User: The target is pyridoxamine 5'-phosphate oxidase from Trebonia.

Target sequence: MITWTHFTENQPALAETGRGQFYQHGLGLGFLATVRADGGPRVHPVCPVISAAGLHVLVLPGPKRGDLRRDGRYSLHSETFPPPREDDGFAVSGRATEISDAATWEIVRDQVIADFGQLWPDYERLTLFELSVANCLLTLTQPDGTFQKGPTIWKV

Starting binder: MSLFDKGIGIFFFLYVQIFYIGRYEIDPDEEDNEELKEFLAKTIEFLEEQLKKEDDPEVRELLEETKEIYDRLS

Co-folded model of the target and the binder:
Amino acid sequence: MITWTHFTENQPALAETGRGQFYQHGLGLGFLATVRADGGPRVHPVCPVISAAGLHVLVLPGPKRGDLRRDGRYSLHSETFPPPREDDGFAVSGRATEISDAATWEIVRDQVIADFGQLWPDYERLTLFELSVANCLLTLTQPDGTFQKGPTIWKV
Amino acid sequence: MSLFDKGIGIFFFLYVQIFYIGRYEIDPDEEDNEELKEFLAKTIEFLEEQLKKEDDPEVRELLEETKEIYDRLS
């Protein structure tokens, strides 16, 4: 697995397209899949943060945080829309790693302010995870939402 | 202004988190519940302060949902 930063260095066009899919609204939005204690899936919308430090999510106390602390496997998919609307999609999978490094927290904090307009309340109570990249999938559609071509699949 | 207007990011973030947390089955024995209650208490304070500055029905709806989740964690 590689960092998102290394991914952008190795695959700049794919990474820029993928960032665009998460940042469709000028800030990050995606659907994060995690692994429950019983091995079952959990899916929850999140606001991923892409910065000079890489790809991160900030997670509230609760079941999703517990999942990632226990088993870091994740998949993150961009927002989708029904036909007849253009609906390119991007998914990235890998492992989440909890971050305690103060310099990384500061970079992500600054990006949150830039993306969201201000820092949200009780920011330091959240838990910061870096999302490493094992593979990604890009699907492309026509303006009417039909698939034009098979997906682009990339693996480390 | 709508919470979904571009550039109003903090309310978009809170909306995403708060409405989806409310759909989880809350386990009363979960150790994270107290920590989540503290986050929600700070969020309630933030939303109440915003409503003092500008009475916005979407912010009020978010406040009401946040309080409902807070109460369920007690």
């Amino acid at each position: 697995m590689i960092t998102w930063t290394h991914f952008t260095e190795n695959q700049p066009a794919l990474a820029e397209t993928g960032r665009g899919q998460f940042y469709q609204h000028g800030l990050g939005l995606g659907f994060l899949a995690t692994v429950r204690a019983d091995g079952g899936p959990r899916v929850h919308p999140v606001c991923p943060v892409i910065s000079a430090a890489g790809l991160h999510v900030l997670v509230l106390p609760g079941p999703k945080r517990g999942d990632l602390r226990r088993d870091g496997r994740y998949s993150l998919h961009s927002e989708t829309f029904p036909p007849p609307r253009e609906d390119d999609g991007f998914a990235v999978s890998g492992r989440a790693t909890e971050i305690s490094d103060a310099a990384t927290w500061e970079i992500v904090r600054d990006q949150v302010i830039a993306d969201f307009g201000q820092l949200w309340p009780d920011y330091e109570r959240l838990t910061l995870f870096e999302l490493s990249v094992a593979n990604c999938l890009l699907t492309l559609t026509q303006p009417d939402g039909t698939f034009q071509k098979g997906p682009t699949i990339w693996k480390v | 202004m709508s919470l979904f207007d571009k550039g109003i990011g903090i309310f978009f973030f809170l909306y995403v988190q708060i409405f989806y947390i409310g759909r989880y089955e809350i386990d009363p024995d979960e150790e994270d519940n107290e920590e989540l209650k503290e986050f929600l208490a700070k969020t309630i304070e933030f939303l109440e302060e915003q409503l003092k500055k500008e009475d916005d029905p979407e912010v009020r709806e978010l406040l009401e949902e946040t309080k409902e989740i807070y109460d369920r964690l007690s």

Model: All structures and outcomes here are computed rather than measured, with each effect resting on a model's assessment of the predicted interface.

User: What would you expect from K6H/G9S/E38Q in the binder?

Model: Expect roughly unchanged binding, so the starting design remains the running best. Binder position 6 has no steady contact either way. S9 rests against target F116 but loses glycine's backbone hydrogen bond to it. Q38 replaces a salt bridge to target R125 with a hydrogen bond, suggesting that a neutral polar partner can serve there.

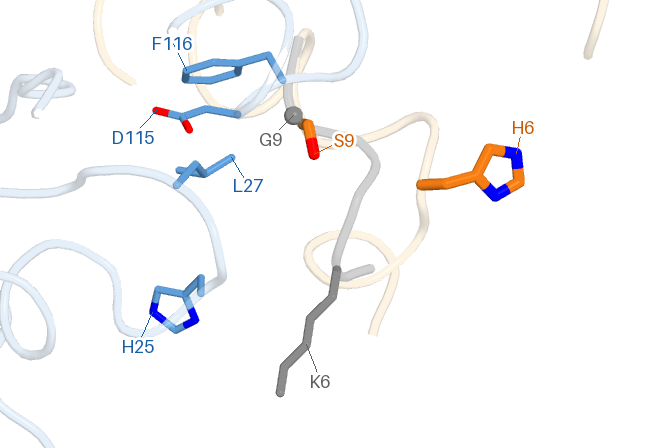
G9S and K6H near target H25, L27, D115 and F116, with old side chains gray, new ones orange and target residues blue. The close-ups each come from a single predicted structure, whose polar contacts are dashed; the text counts only contacts that most of the models share.

User: Does F13I/D32S/E38V tend to improve or spoil binding?

Model: It is predicted to spoil it badly, leaving no reliable pose. In the running best, binder F13 nestles against target C47, F116 and W120, while D32 and E38 form salt bridges with target R65 and R125. Removing an aromatic ring and both charges together probably costs too much, though no single substitution can be blamed.

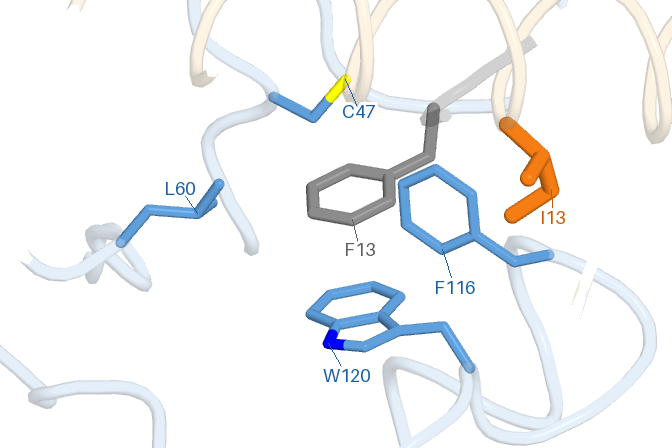
F13I laid onto the earlier pose, beside target C47, L60, F116 and W120.

User: Is Y20V/T43Y/F46Y an upgrade over the running best?

Model: No, it's a large predicted downgrade, and the model cannot place the binder confidently. Binder Y20 lies against target H44 and P45, which valine may be too short to reach. The new tyrosines add bulk where T43 grazes target P121 and a hydroxyl where F46 meets target Q118 and P121. Any of these could contribute.

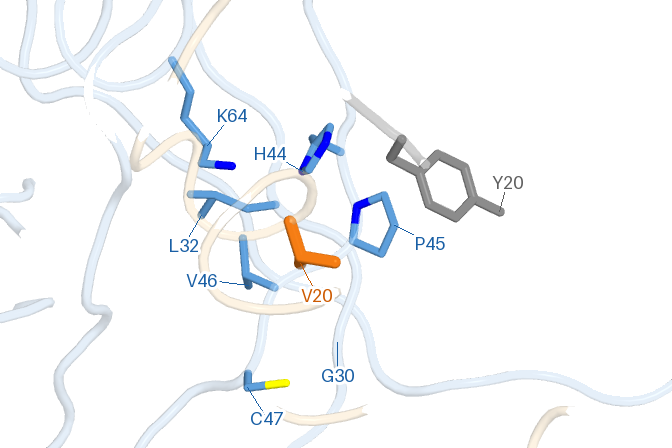
Y20V laid onto the earlier pose, near target H44, P45, V46 and C47.

User: Is L3I/I8G/N33D a help, a hindrance or neither?

Model: Neither, by the prediction, so it is not kept. None of these binder positions touches the target steadily, before or after. Binder G9's backbone hydrogen bond to target F116 disappears at no apparent cost.

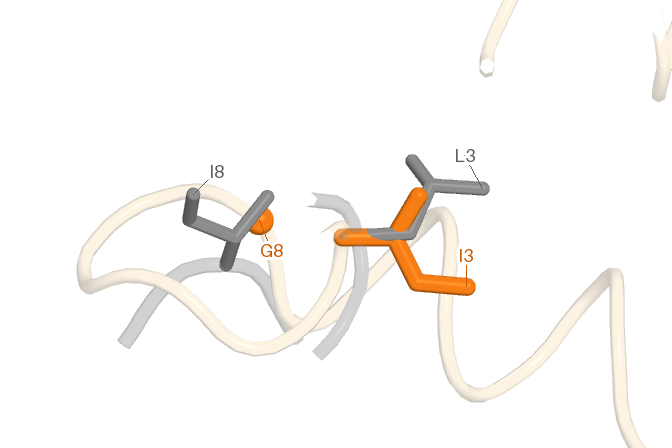
I8G and L3I, with no target residue close enough to draw.

User: Is the I10F/V16F/T43D version a better binder than the running best?

Model: No, it's predicted to be poorer, and the pose shifts. Binder F10 keeps target P121 but loses isoleucine's contacts with Q118 and W120 and its backbone bond to F116. Binder F16 keeps target P45 but loses L29, and binder F13 leaves target F116. The added rings may be too bulky, while binder D43 brings a negative charge near target D122, where repulsion is likely.

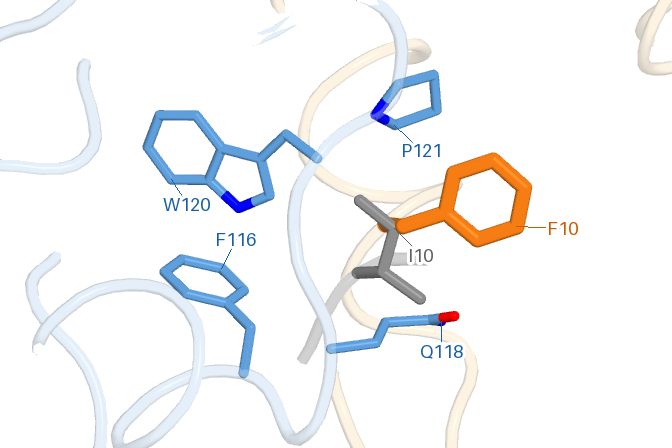
I10F beside target F116, Q118, W120 and P121.

User: What would you expect from Y24W/E35A/F39Y?

Model: Expect weaker binding, with a shifted pose. Binder W24 gains a backbone hydrogen bond to target H44 and touches P45. However, A35 cannot form glutamate's salt bridge to target R65, and Y39 trades target R125 and L126 for P121. Binder I10 also leaves target Q118 and W120. The losses apparently outweigh the new contacts.

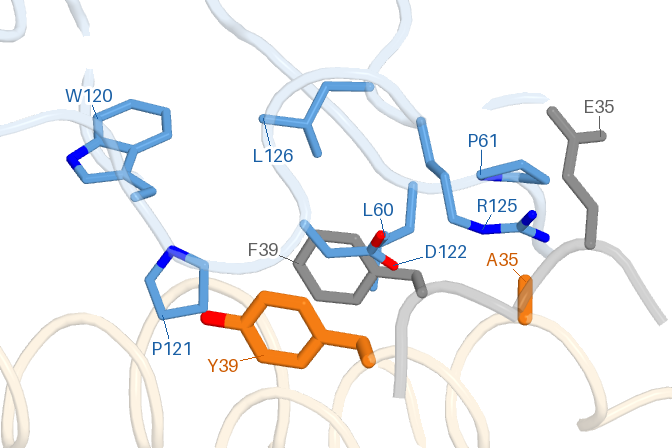
F39Y and E35A near target L60, P61, D122, R125 and L126.

User: Does F12M/F39K/F46L improve or spoil binding?

Model: It is predicted to spoil it severely, with no dependable pose. Binder F12 covers target L27 and L29, F39 meets target L60, D122, R125 and L126, and F46 meets target Q118 and P121. All these rings go at once, and lysine would put a charge beside leucines and an arginine, plausibly a poor match despite the nearby aspartate.

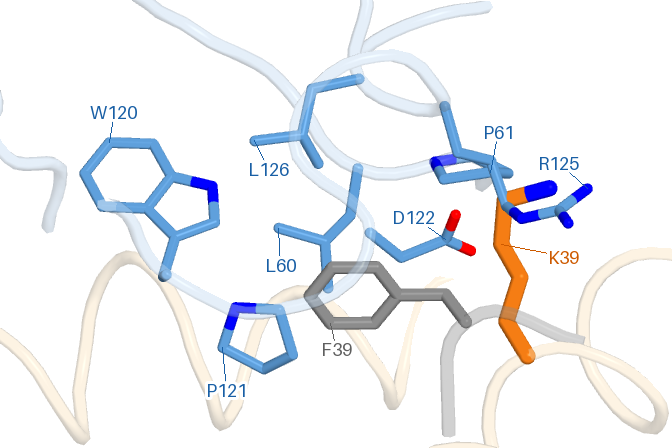
F39K laid onto the earlier pose, among target L60, D122, R125 and L126.

User: Is G9W/Y20L/E35W an upgrade?

Model: No, it's a steep predicted downgrade, without a trustworthy placement. Tryptophan could crowd binder position 9, whose backbone bonds to target F116. Y20L removes the ring against target H44 and P45, and E35W removes the charge paired with target R65. Their separate costs are unknown.

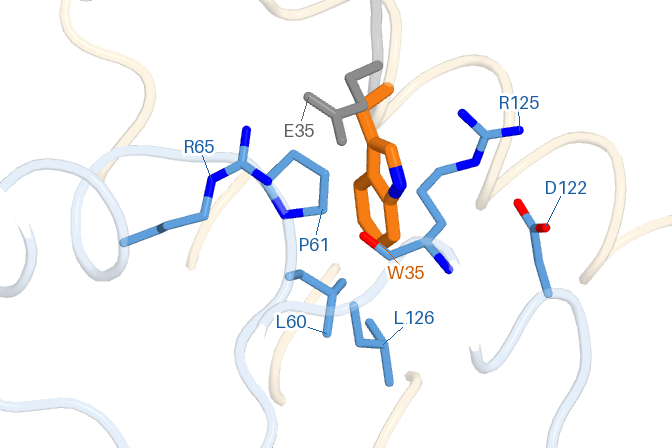
E35W laid onto the earlier pose, near target P61, R65 and R125.

User: What is your verdict on F12Y?

Model: Neither help nor hindrance in the model, so it is set aside. Binder Y12 preserves the contacts with target L27 and L29 and adds H25, while binder G9's backbone bond drops out. The shared ring seems sufficient for this hydrophobic patch.

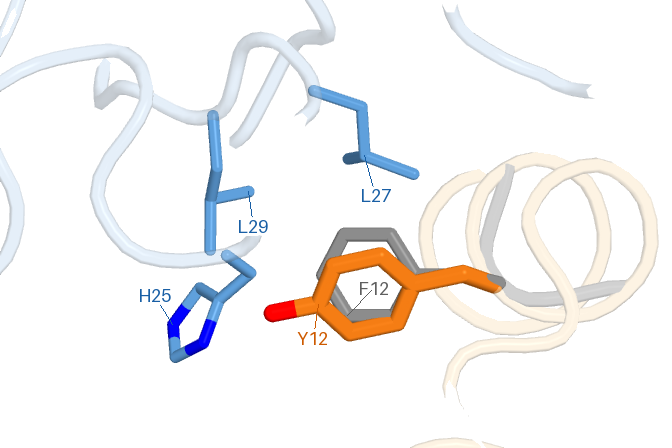
F12Y beside target H25, L27 and L29.

User: Is the F46Q version a better binder?

Model: No, it's predicted to bind less well. Binder Q46 still touches target P121 but loses Q118. Binder G9 and F13 also lose their contacts with target F116, although binder Q17 gains a hydrogen bond to target K64. This lone substitution suggests that a broad nonpolar ring supports this part of the interface better than a flexible amide.

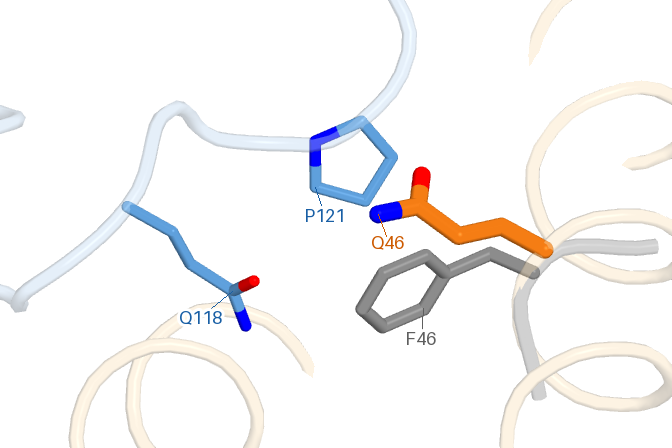
F46Q beside target Q118 and P121.

User: What would you expect from F12W/F13L/Y20F?

Model: Expect weaker binding. Binder W12 keeps target L29 and exchanges L27 for H25. Binder L13 and F20 retain their predecessors' partners, but binder I21 leaves target L60 and binder E35 leaves target R125. The fit may be looser, though the contacts do not identify a culprit.

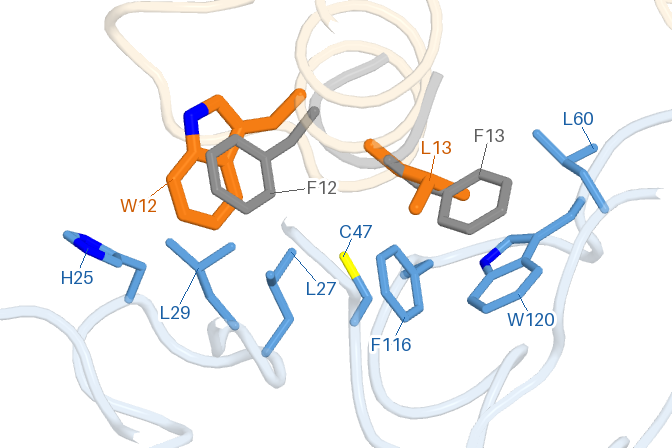
F12W and F13L near target H25, L27, L29, C47, F116 and W120.

User: Does Q17T improve or spoil binding?

Model: It is predicted to do neither, and the starting design stays the running best. Binder T17 touches target L60 as glutamine does, so a long side chain seems unnecessary. Binder G9's backbone bond is again absent.

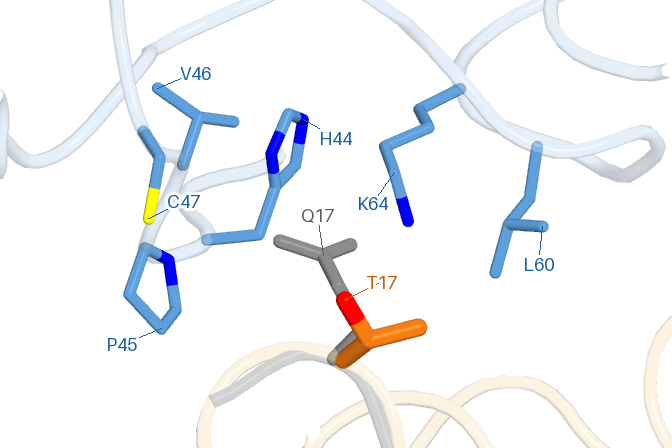
Q17T near target P45, C47, L60 and K64.

User: Is G9A an upgrade?

Model: No, it's a large predicted downgrade, and no convincing pose emerges. Binder G9 bonds to the backbone of target F116, so crowding is a tempting explanation. Yet the larger serine is tolerated in the K6H/G9S/E38Q step, and other variants lose that bond harmlessly. The contacts leave this result unexplained.

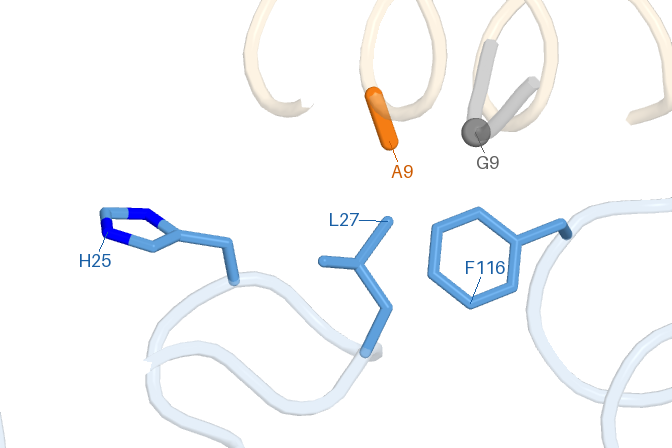
G9A laid onto the earlier pose, near target H25, L27 and F116.

User: Is F4Q/Q17N/I21D a help, a hindrance or neither?

Model: A predicted help, and it becomes the running best. Where binder F4 has no steady contact, Q4 hydrogen-bonds to the backbone of target A114 and touches D115, F116 and G117. Neighboring binder L3 now engages target H25 and L27. Binder N17 keeps target L60, while D21 exchanges isoleucine's L60 contact for a salt bridge with target K64. Both the engaged terminus and the charge pair could contribute.

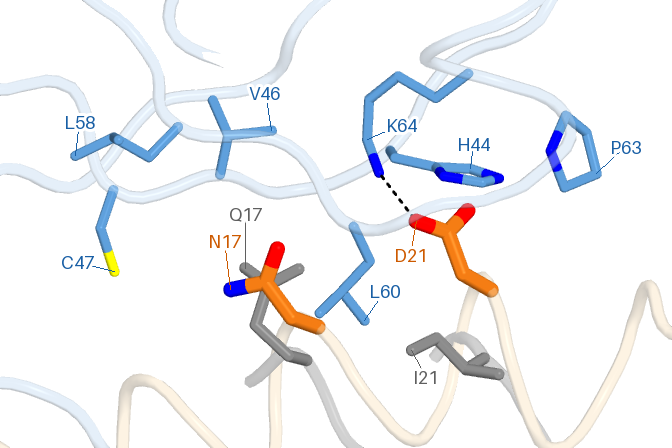
Q17N and I21D near target H44, L60, P63 and K64.

User: Is the S2D/L36I/F46W version better than this running best?

Model: No, it's predicted to be a poorer binder. Binder position 2 only brushes target H25 and G26 either way. Binder I36 settles against target P61, which leucine merely grazes, and W46 keeps target Q118 and P121. Binder Y20 loses target H44, which may matter, but the local contacts offer little explanation.

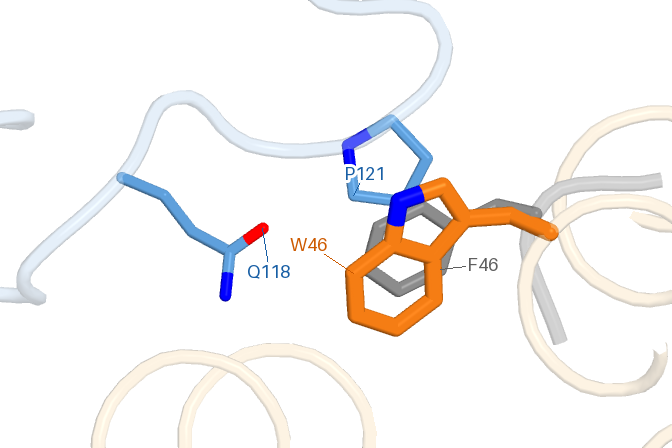
F46W beside target Q118 and P121.

User: What would you expect from I10V?

Model: Expect stronger binding, so it is carried forward. Binder V10 keeps target Q118 and W120 while releasing P121. Binder F13 gains target L126, and binder D27 reaches target G62 and P63, although binder D32 loses its hydrogen bond to that glycine's backbone. A slightly smaller branched side chain may let the helix seat better.

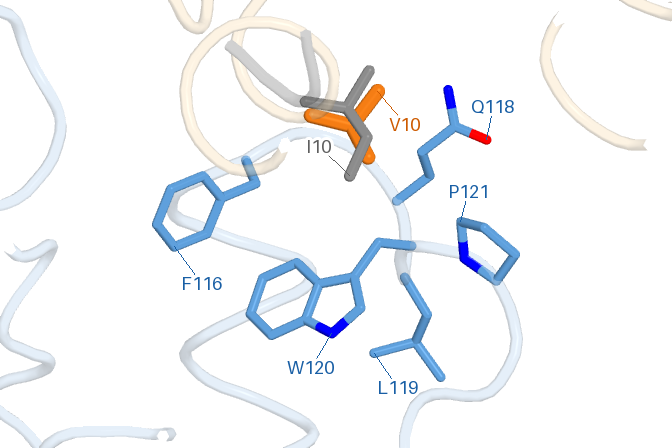
I10V beside target F116, Q118, W120 and P121.

User: Does I8Y/R23K/D27S improve or spoil binding?

Model: It is predicted to improve it and becomes the running best. Binder Y8 grazes target F116, where isoleucine has no steady contact, and position 23 still has no steady partner. Binder S27 keeps aspartate's contacts with target G62 and P63. Binder L36 gains target L60, while binder F39 leaves target R125 and some other contacts fade. These modest changes do not clearly explain the gain.

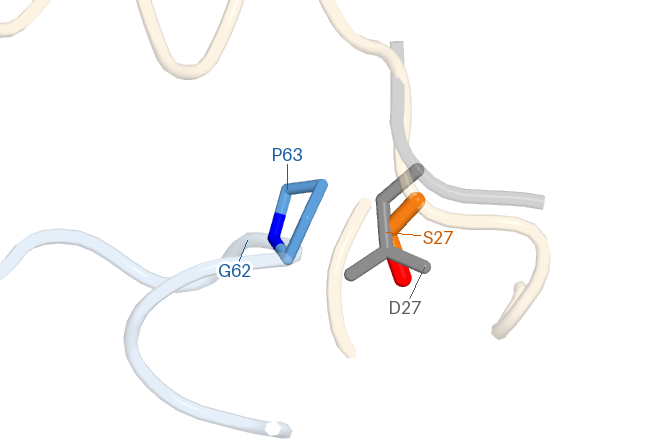
D27S beside target G62 and P63.

User: Which design is best overall, and what does this target want?

Model: The best carries F4Q/I8Y/I10V/Q17N/I21D/R23K/D27S, with a confidently modelled interface and far better predicted binding than the start.

Final binder: MSLQDKGYGVFFFLYVNIFYDGKYEISPDEEDNEELKEFLAKTIEFLEEQLKKEDDPEVRELLEETKEIYDRLS

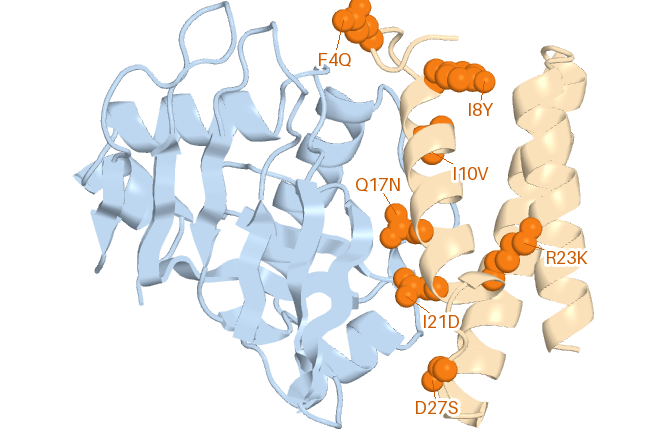
The whole final complex, with the target pale blue, the binder pale orange and side chains that differ from the start as orange spheres.

The predictions favor a hydrophobic face bordered by acidic residues. On the binder's first helix, that means valine at 10 against target Q118 and W120, phenylalanine at 13 against target C47 and W120, and V16 and Y20 over target P45. Position 12 accepts phenylalanine or tyrosine beside target L29, and 17 accepts a short polar residue beside target L60. On the second helix, binder F39 covers target L60 and L126, and binder F46 covers target Q118 and P121, with the ring at 46 supported by a lone substitution.

Around that face, binder D21 pairs with target K64, E25 with target R36 and R42, D32 and E35 with target R65, and E38 with target R125, where glutamine also seems tolerated. Binder K6 now supplies the hydrogen bond to target A114, and Q4's contacts do not persist.

The predictions disfavor alanine at binder position 9 and glutamine at 46. Less certainly, because those substitutions come in groups, they argue against bulky rings at 10 and 16, an acid at 43 near target D122, removing the rings at 13, 20 or 39, and stripping away the acids that face target R65.